# Designing a minibinder for an Acidimicrobiales N-acetyltransferase

Target, an N-acetyltransferase from Acidimicrobiales: MTQTAPDDLEVLHDEEADRYLLRRGGDLVGTLAYRSVDRPGADTVNVFSTTISPAVRGQGLGEVLVRGALDDLRTRGTSVMASCWYVADFLDANADYQDLRADG

Starting minibinder: SLEEIVEEFDDAEEFADWAVERFIEVAGSLSSDELDEYQERLYEVYAEKFGEDSLEDFKNYFNQ

Predicted structure:
């Protein structure tokens, strides 16, 4: 029996829709939605939704989506506010991403 | 309307499952402003039908 790890996960930025998409083998299984925040200084977004299909929960996919999105936002120089509990908890638990968090 | 749909559910957990799958389905075709408003409407109809005591559980289920 040959077991292949699921290594076709993709985090894609749909910039026109202001969201990051998590796809597994081409199927949409999660979405991270954000919206621009009008404030002086660096570009800032508020991540207001992080949702994984109930059918695939418990597999660490939420973390894959959040890491992919935050890594991309860092390369863009964008600061992050999180009204979504999942991302807020992620930022609290991961010091390497705290530098992205916007102060109000 | 979401007010009409929620009346078809007697079980809060059954509605919650439907609501999450519906949210992902519409996310492919709504703007971020529309999606945010849709999420708030889901919270409102949940609370109206099932009460506020379990609203926090619904919000947590919805967002992961």
């Amino acid at each position: 029996m040959t077991q292949t790890a699921p290594d076709d996960l993709e985090v894609l930025h749909d910039e026109e829709a202001d969201r990051y998409l998590l796809r597994r083998g081409g199927d949409l299984v999660g979405t991270l939605a954000y919206r621009s925040v009008d404030r002086p200084g660096a570009d800032t977004v508020n991540v207001f939704s992080t949702t994984i299909s109930p059918a695939v929960r418990g597999q660490g996919l939420g973390e894959v989506l959040v890491r992919g999105a935050l890594d991309d936002l860092r390369t863009r120089g964008t600061s992050v506010m999180a009204s979504c509990w999942y991302v807020a908890d992620f930022l609290d638990a991961n010091a390497d991403y705290q530098d992205l968090r916007a102060d109000g | 309307s979401l007010e009409e749909i929620v009346e078809e559910f007697d079980d809060a957990e059954e509605f919650a499952d439907w609501a999450v799958e519906r949210f992902i389905e519409v996310a492919g075709s709504l703007s971020s402003d529309e999606l945010d408003e849709y999420q708030e409407r889901l919270y409102e109809v949940y609370a109206e039908k099932f009460g506020e005591d379990s609203l926090e559980d619904f919000k947590n289920y919805f967002n992961q």

All structures and outcomes here are computed rather than measured, and real binding may differ.

1. With the starting binder as the template, what do Val20His and Ile24Ala in its helix 2 do? Prediction: The design scores below the template. Val20 originally rests on target Pro54, and Ile24 on target Thr51, Ile52 and Ser53. No reliable binding pose emerges, perhaps because a polar ring and a small methyl group cannot replace this nonpolar patch.

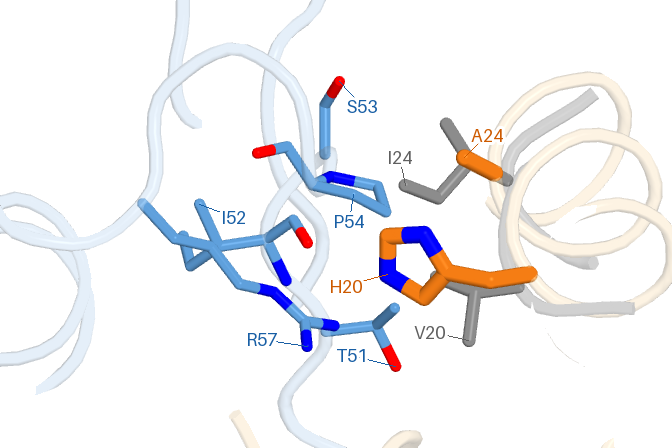
Val20His and Ile24Ala, laid onto the template's pose near target Thr51 to Pro54, with old side chains gray, new ones orange and target residues blue. In every panel, a dashed line is a polar contact in that particular model; the discussion ignores those that don't recur across predictions.

2. What about Glu21Pro with Ile24Tyr, also in helix 2? Prediction: The pair underperforms in silico, and its placement is uncertain. Proline cannot supply Glu21's hydrogen bond to target Ser53 and tends to disrupt helices, while tyrosine may be too bulky for Ile24's site. Either could be responsible.

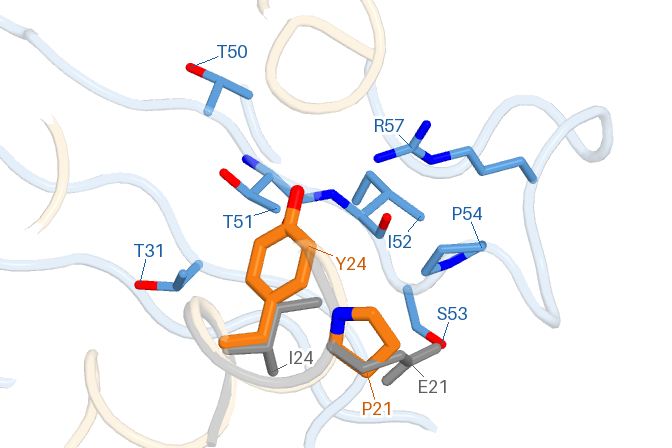
Glu21Pro and Ile24Tyr, laid onto the template's pose near target Thr51 to Pro54.

3. How does helix 2 respond to Val20Tyr and Ala27Trp? Prediction: A weaker binder is expected. In the template, Val20 meets target Pro54 and Ala27's backbone hydrogen-bonds to target Arg19. The large rings may crowd these sites, but there is no dependable pose to check.

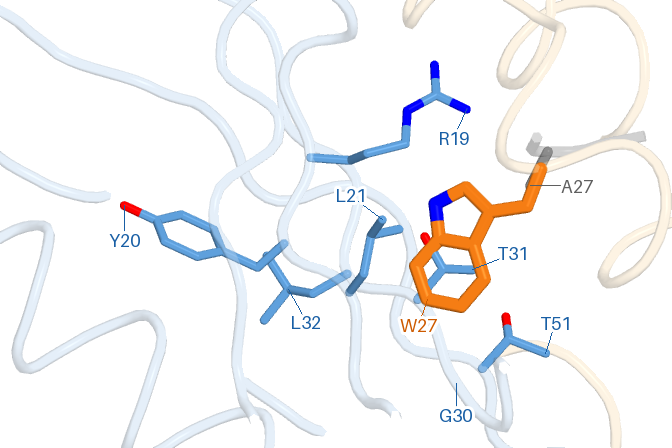
Ala27Trp, laid onto the template's pose near target Arg19 and Thr31.

4. What follows from Glu21Thr in helix 2 and Gln39Thr in helix 3? Prediction: The design scores about level with the template, which is retained. Thr21 loses the hydrogen bond to target Ser53 and only grazes Pro54. Thr39 gives up Gln39's faint contact with target Phe48 and Ser49, and binder Asp36 leaves Phe48. These contacts seem dispensable here.

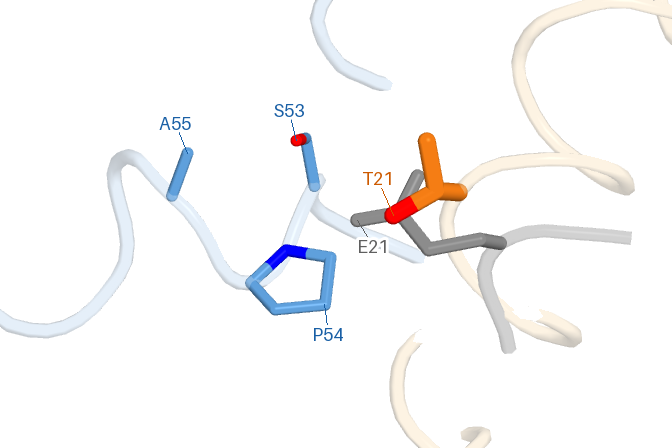
Glu21Thr beside target Ser53 and Pro54.

5. How do Glu21Val and Phe23Lys in helix 2 fare? Prediction: They are computed to be unfavorable, with no convincing pose. Valine cannot hydrogen-bond to target Ser53, and lysine puts a charge where Phe23 covered target Thr51. Since design 4 tolerated losing that hydrogen bond, Lys23 is the likelier cause, though it is not tested alone.

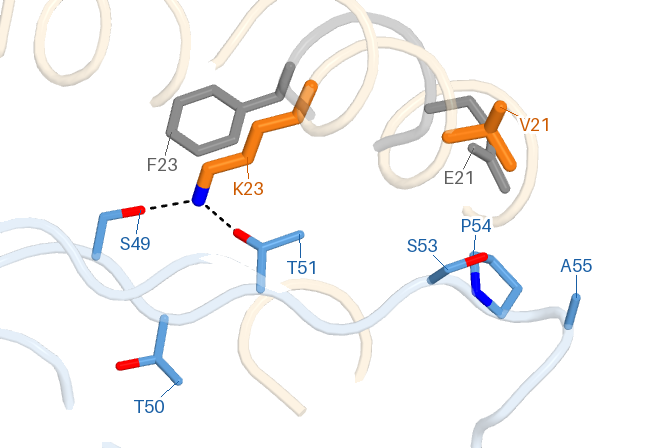
Glu21Val and Phe23Lys near target Thr51, Ser53 and Pro54.

6. What is the effect of Glu21Asp in helix 2 with Asp36Phe in helix 3? Prediction: The design scores above the template and replaces it. Asp21 keeps the hydrogen bond to target Ser53 but leaves Pro54. Phe36 trades a salt bridge with target Arg35 for packing against both Arg35 and Phe48, neighbors that suit an aromatic ring. Binder Gln39 and Asn63 also gain hydrogen bonds to the target backbone. This design cannot divide the credit between its edits.

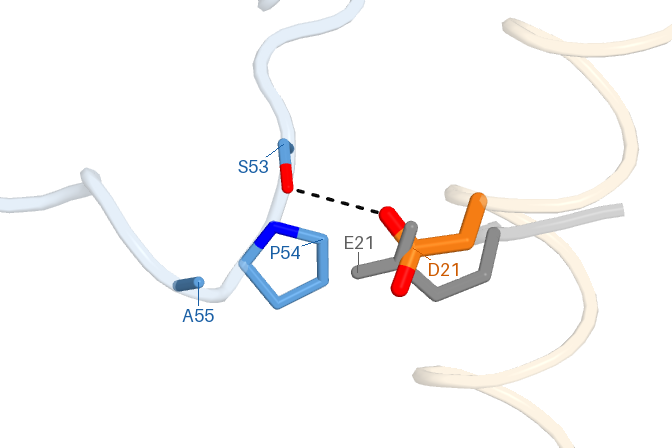
Glu21Asp beside target Ser53 and Pro54.

7. What happens with Ala27Ser in helix 2 and Asn60Arg in helix 4? Prediction: The pair is predicted to stabilize the complex, and both edits enter the template. Ser27 preserves the backbone hydrogen bond to target Arg19. Arg60 keeps asparagine's packing and backbone bond with target Trp85, and its long, positive side chain adds a salt bridge to target Asp89. That may contribute, as may a new hydrogen bond from binder Asn63 to target Ser49.

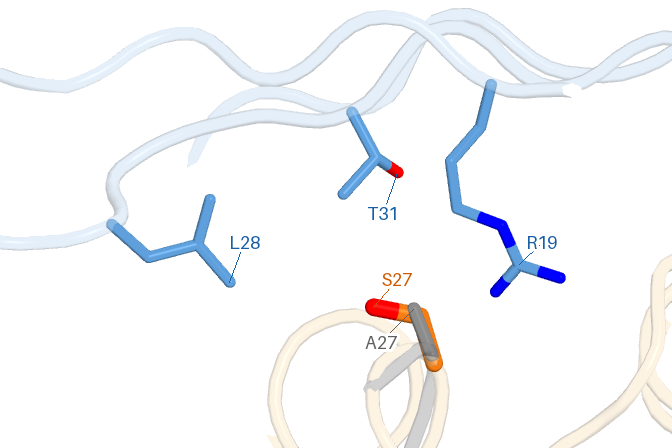
Ala27Ser near target Arg19, Leu28 and Thr31.

8. What does Asp33Leu do in helix 3? Prediction: The computed outcome is essentially unchanged, and the template keeps Asp33. Leucine packs against target Arg35 in place of the salt bridge, while binder Phe23 picks up target Thr31. Arginine has both a charged tip and a nonpolar stem, which may let it accept either partner.

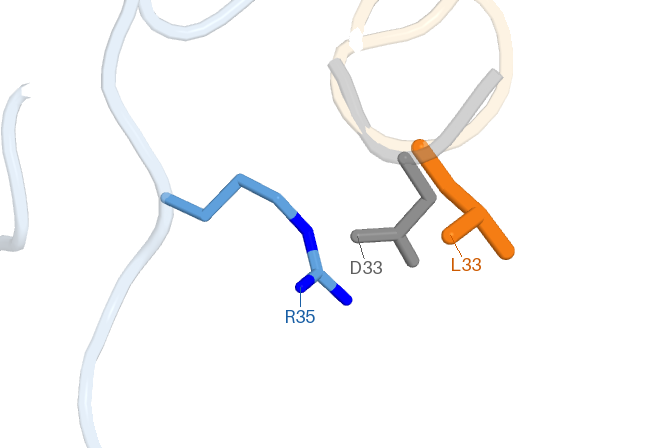
Asp33Leu beside target Arg35.

9. How does Ile24Val alone affect helix 2? Prediction: The design scores below the template. Ile24 touches target Leu28, Thr51, Ile52 and Ser53, whereas valine, one carbon smaller, reaches only Thr51. Binder Val20 also loses target Thr51, and binder Asp21 its bond to target Ser53. Isoleucine's extra reach appears to help seat the helix.

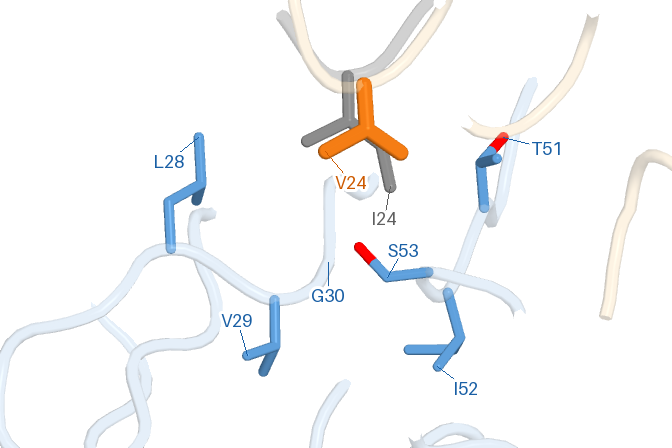
Ile24Val near target Leu28 and Thr51 to Ser53.

10. What comes of Leu30Phe, in the loop before helix 3, and Ser32Gly, within that helix? Prediction: The design outperforms the template in silico and succeeds it. Phe30 loses leucine's backbone bond to target Arg19 and just brushes Ala17. Gly32 exchanges serine's packing on target Asp18 and bond to the Tyr34 backbone for a backbone hydrogen bond to Asp18. Binder Ser27 now bonds to target Arg19 through its side chain. Glycine may allow a closer approach, though the edits are not separated.

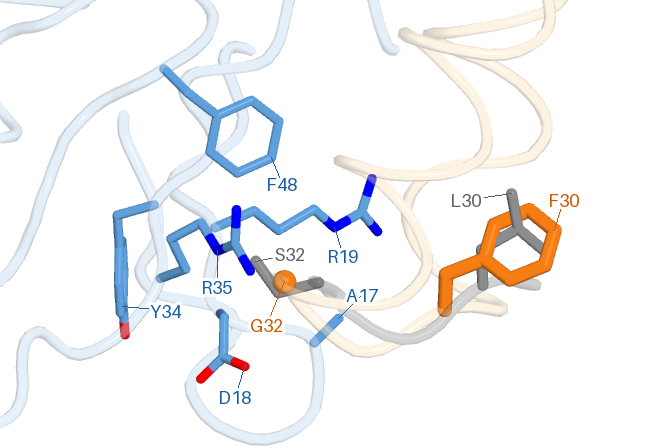
Leu30Phe and Ser32Gly near target Ala17, Asp18, Arg19 and Tyr34.

11. How do Gly32Ser and Phe36Gln in helix 3 compare with the template? Prediction: They are expected to weaken binding. Ser32 bonds to the backbone of target Tyr34 in place of glycine's link to Asp18, and binder Ser27 reverts to a backbone bond with target Arg19. Gln36 still lies against target Arg35 and Phe48 and adds a hydrogen bond to Arg35, which evidently does not offset the other changes.

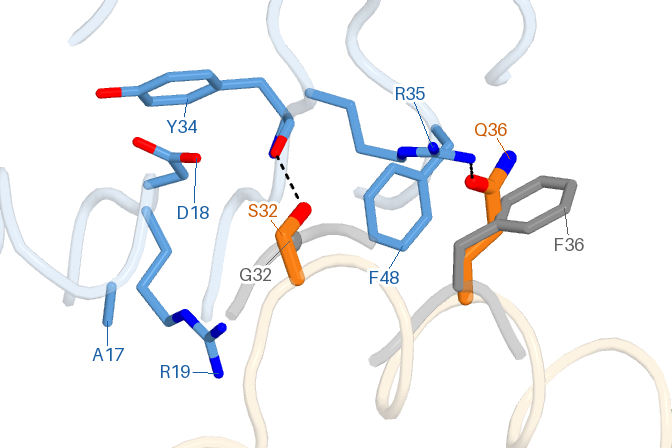
Gly32Ser and Phe36Gln near target Asp18, Tyr34, Arg35 and Phe48.

12. What if Gly32Ser is paired with Val20Ala in helix 2? Prediction: This combination underperforms in silico. The smaller Ala20 holds target Pro54 but loses Thr51. Ser32 packs on target Asp18 and bonds to Tyr34, without glycine's backbone bond, and binder Leu35 loses target Phe48. Thinner packing in either helix could account for the result.

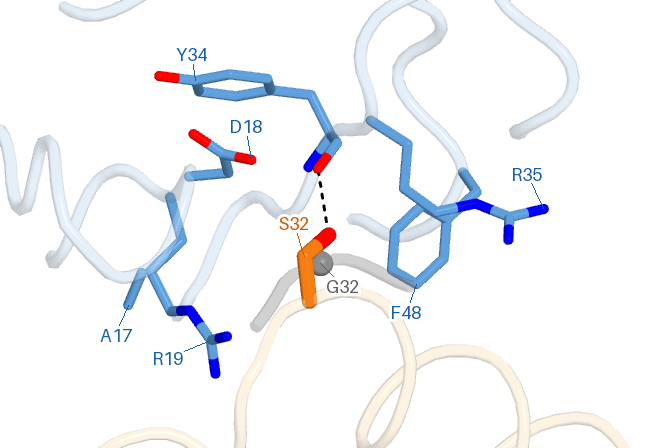
Gly32Ser near target Asp18 and Tyr34.

13. What results from Ile24Val in helix 2 with Phe36Gln in helix 3? Prediction: The edits are predicted to destabilize the complex. Val24 touches target Leu28 to Gly30 and Thr51 but loses Ile52 and Ser53, while Gln36 keeps target Phe48 and loses Arg35. Valine was already unfavorable alone, so glutamine's share is unclear.

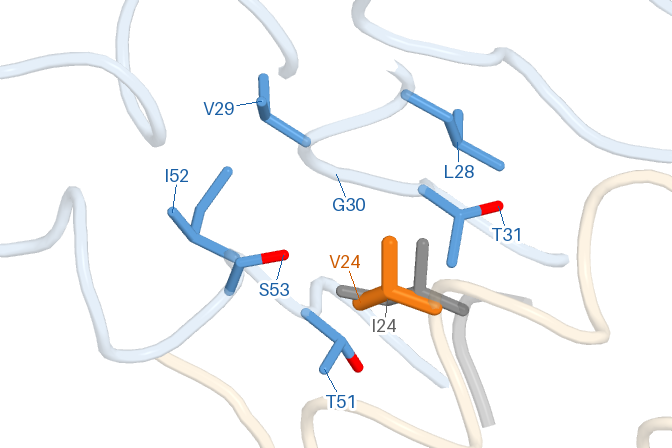
Ile24Val near target Leu28 to Gly30 and Thr51 to Ser53.

14. How do Gly32Ser and Glu44Leu in helix 3 perform? Prediction: The design scores below the template. Neither residue at binder position 44 makes lasting contact with the target. Ser32 again swaps the backbone bond with target Asp18 for a bond to Tyr34, and binder Leu35 loses target Phe48. The recurring pattern points toward glycine at 32, although Leu44 could affect the binder's own fold.

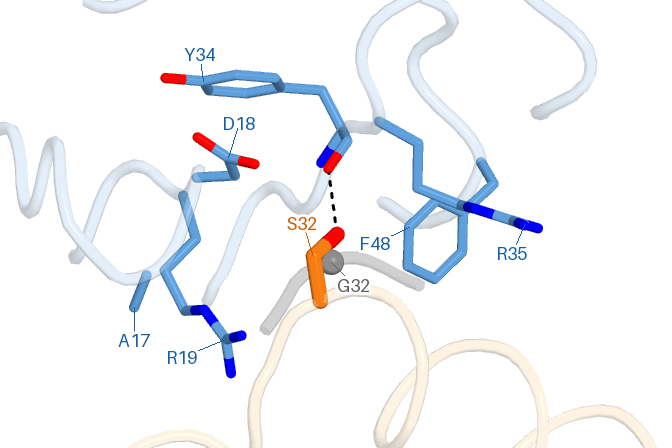
Gly32Ser beside target Asp18, Arg19 and Tyr34.

15. What does Phe62Arg do in helix 4? Prediction: It is computed to be favorable and joins the template. Phe62 only skims target Ser49, Thr50, Thr51 and Arg57. Arg62 hydrogen-bonds to Ser49 and Thr51 and forms a backbone-to-backbone bond with target Ile52. Binder Asn63 also settles against target Thr50 and Tyr86. A long hydrogen-bond donor seems to suit this hydroxyl-rich strand better than a nonpolar ring.

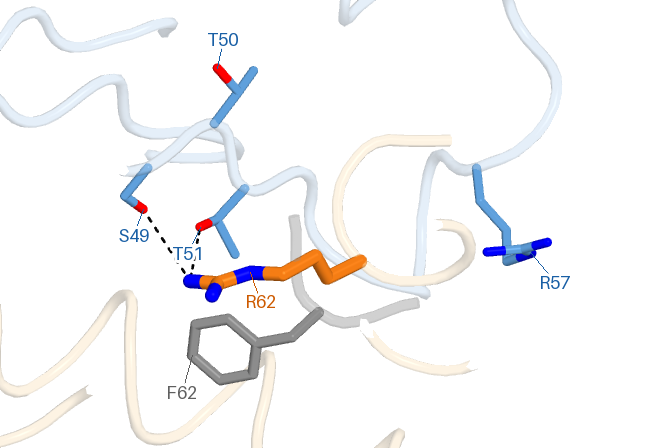
Phe62Arg near target Ser49, Thr50, Thr51 and Arg57.

16. What follows from Leu35Asn in helix 3 and Asn63Tyr in helix 4? Prediction: A much weaker binder is expected. Asn35 still meets target Phe48, but offers a polar amide to its ring. Tyr63 keeps target Thr50 and Tyr86 but loses Trp85, and binder Tyr61 loses its backbone bond to target Arg57. Either edit may be responsible, and a new salt bridge from binder Asp17 to that arginine does not compensate.

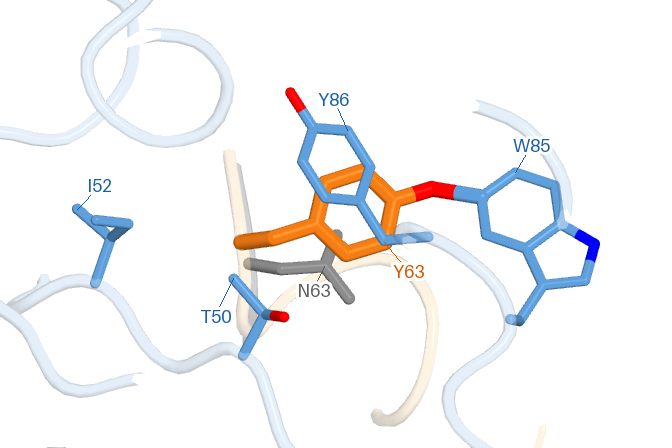
Asn63Tyr near target Thr50, Trp85 and Tyr86.

17. What happens when Phe36Asp restores the starting residue in helix 3? Prediction: The design scores far below the template. Asp36 still touches target Arg35 and Phe48 and regains the salt bridge, but binder Gly32 loses its bond to target Asp18 and binder Val20 leaves target Thr51. This single edit suggests that a broad nonpolar ring is worth more here than a charge pair.

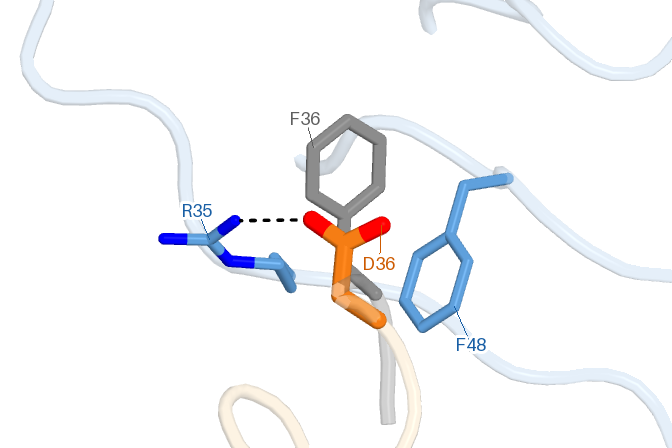
Phe36Asp beside target Arg35 and Phe48.

18. How do Asp21Gln and Phe23Gln in helix 2 fare? Prediction: They underperform by a wide margin in silico. Asp21 rested on target Pro54, whereas Gln21 only grazes Ser53 and Pro54. Gln23 replaces the ring's packing on target Ser49 and Thr51 with a hydrogen bond to Ser49. As in design 5, losing the ring is a plausible but unisolated cause.

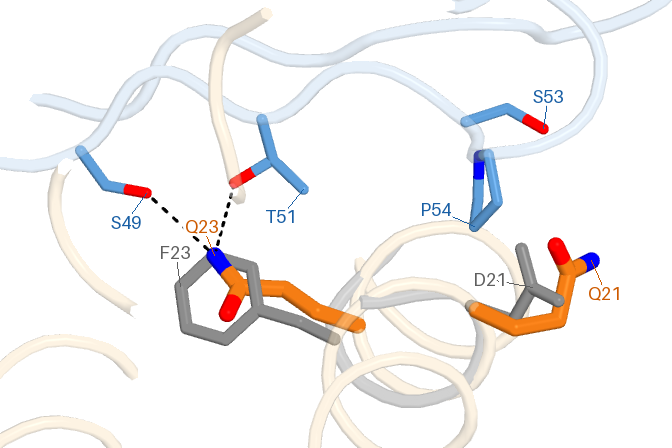
Asp21Gln and Phe23Gln near target Ser49, Thr51, Ser53 and Pro54.

19. What is the effect of Ile24Ala in helix 2 with Phe30Met in the following loop? Prediction: The pair is predicted to destabilize the complex greatly. Ala24 loses isoleucine's contacts with target Leu28, Thr51 and Ser53. The binder shifts, and its Asp17 and Val20 leave target Pro54. Met30 trades a faint touch on target Ala17 for a backbone bond to Arg19. Given valine's result at 24, alanine is the likelier cause.

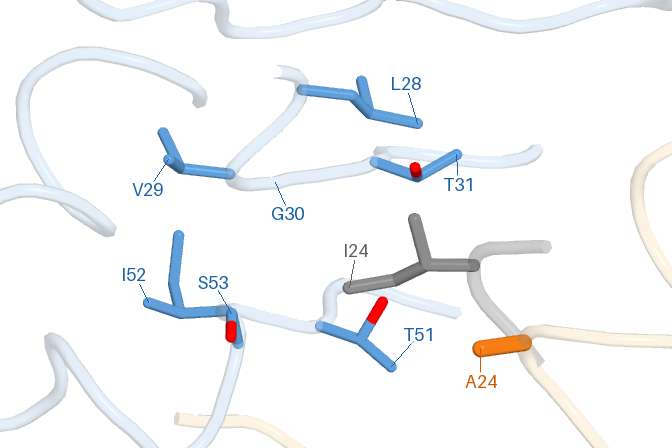
Ile24Ala near target Leu28, Thr51 and Ser53.

Design 15 is the best overall, scoring far above the start with a confidently predicted interface. It carries Glu21Asp, Ala27Ser, Leu30Phe, Ser32Gly, Asp36Phe, Asn60Arg and Phe62Arg.

Final sequence: SLEEIVEEFDDAEEFADWAVDRFIEVSGSFSGDELFEYQERLYEVYAEKFGEDSLEDFKRYRNQ

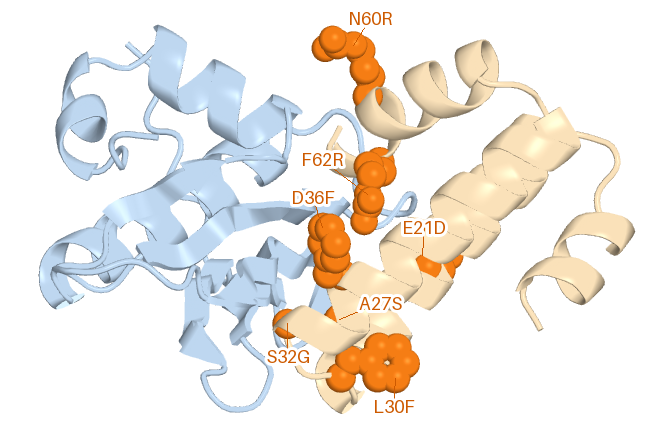
The final complex, with the target pale blue, the binder pale orange and side chains that differ from the start as orange spheres.

For this target, the predictions favor nonpolar packing from binder helix 2, with Val20, Phe23 and Ile24 covering the target strand around Thr51 and the adjoining Pro54. Position 24 appears to need isoleucine's reach. In helix 3, they favor Phe36 against target Arg35 and Phe48, with Leu35 alongside. In helix 4, they favor Arg62, which hydrogen-bonds to target Ser49, Thr51 and Ile52.

Less certainly, because the evidence comes from paired edits, they favor Gly32 near target Asp18, Ser27 near target Arg19, and Arg60 and Asn63 against target Trp85. Binder position 33 accepts either aspartate or leucine.

The predictions argue against shrinking Ile24 or placing aspartate at 36, even for a salt bridge. More tentatively, they discourage large rings at binder positions 20, 24, 27 and 63, polar replacements for Phe23 or Leu35, and a return to serine at 32.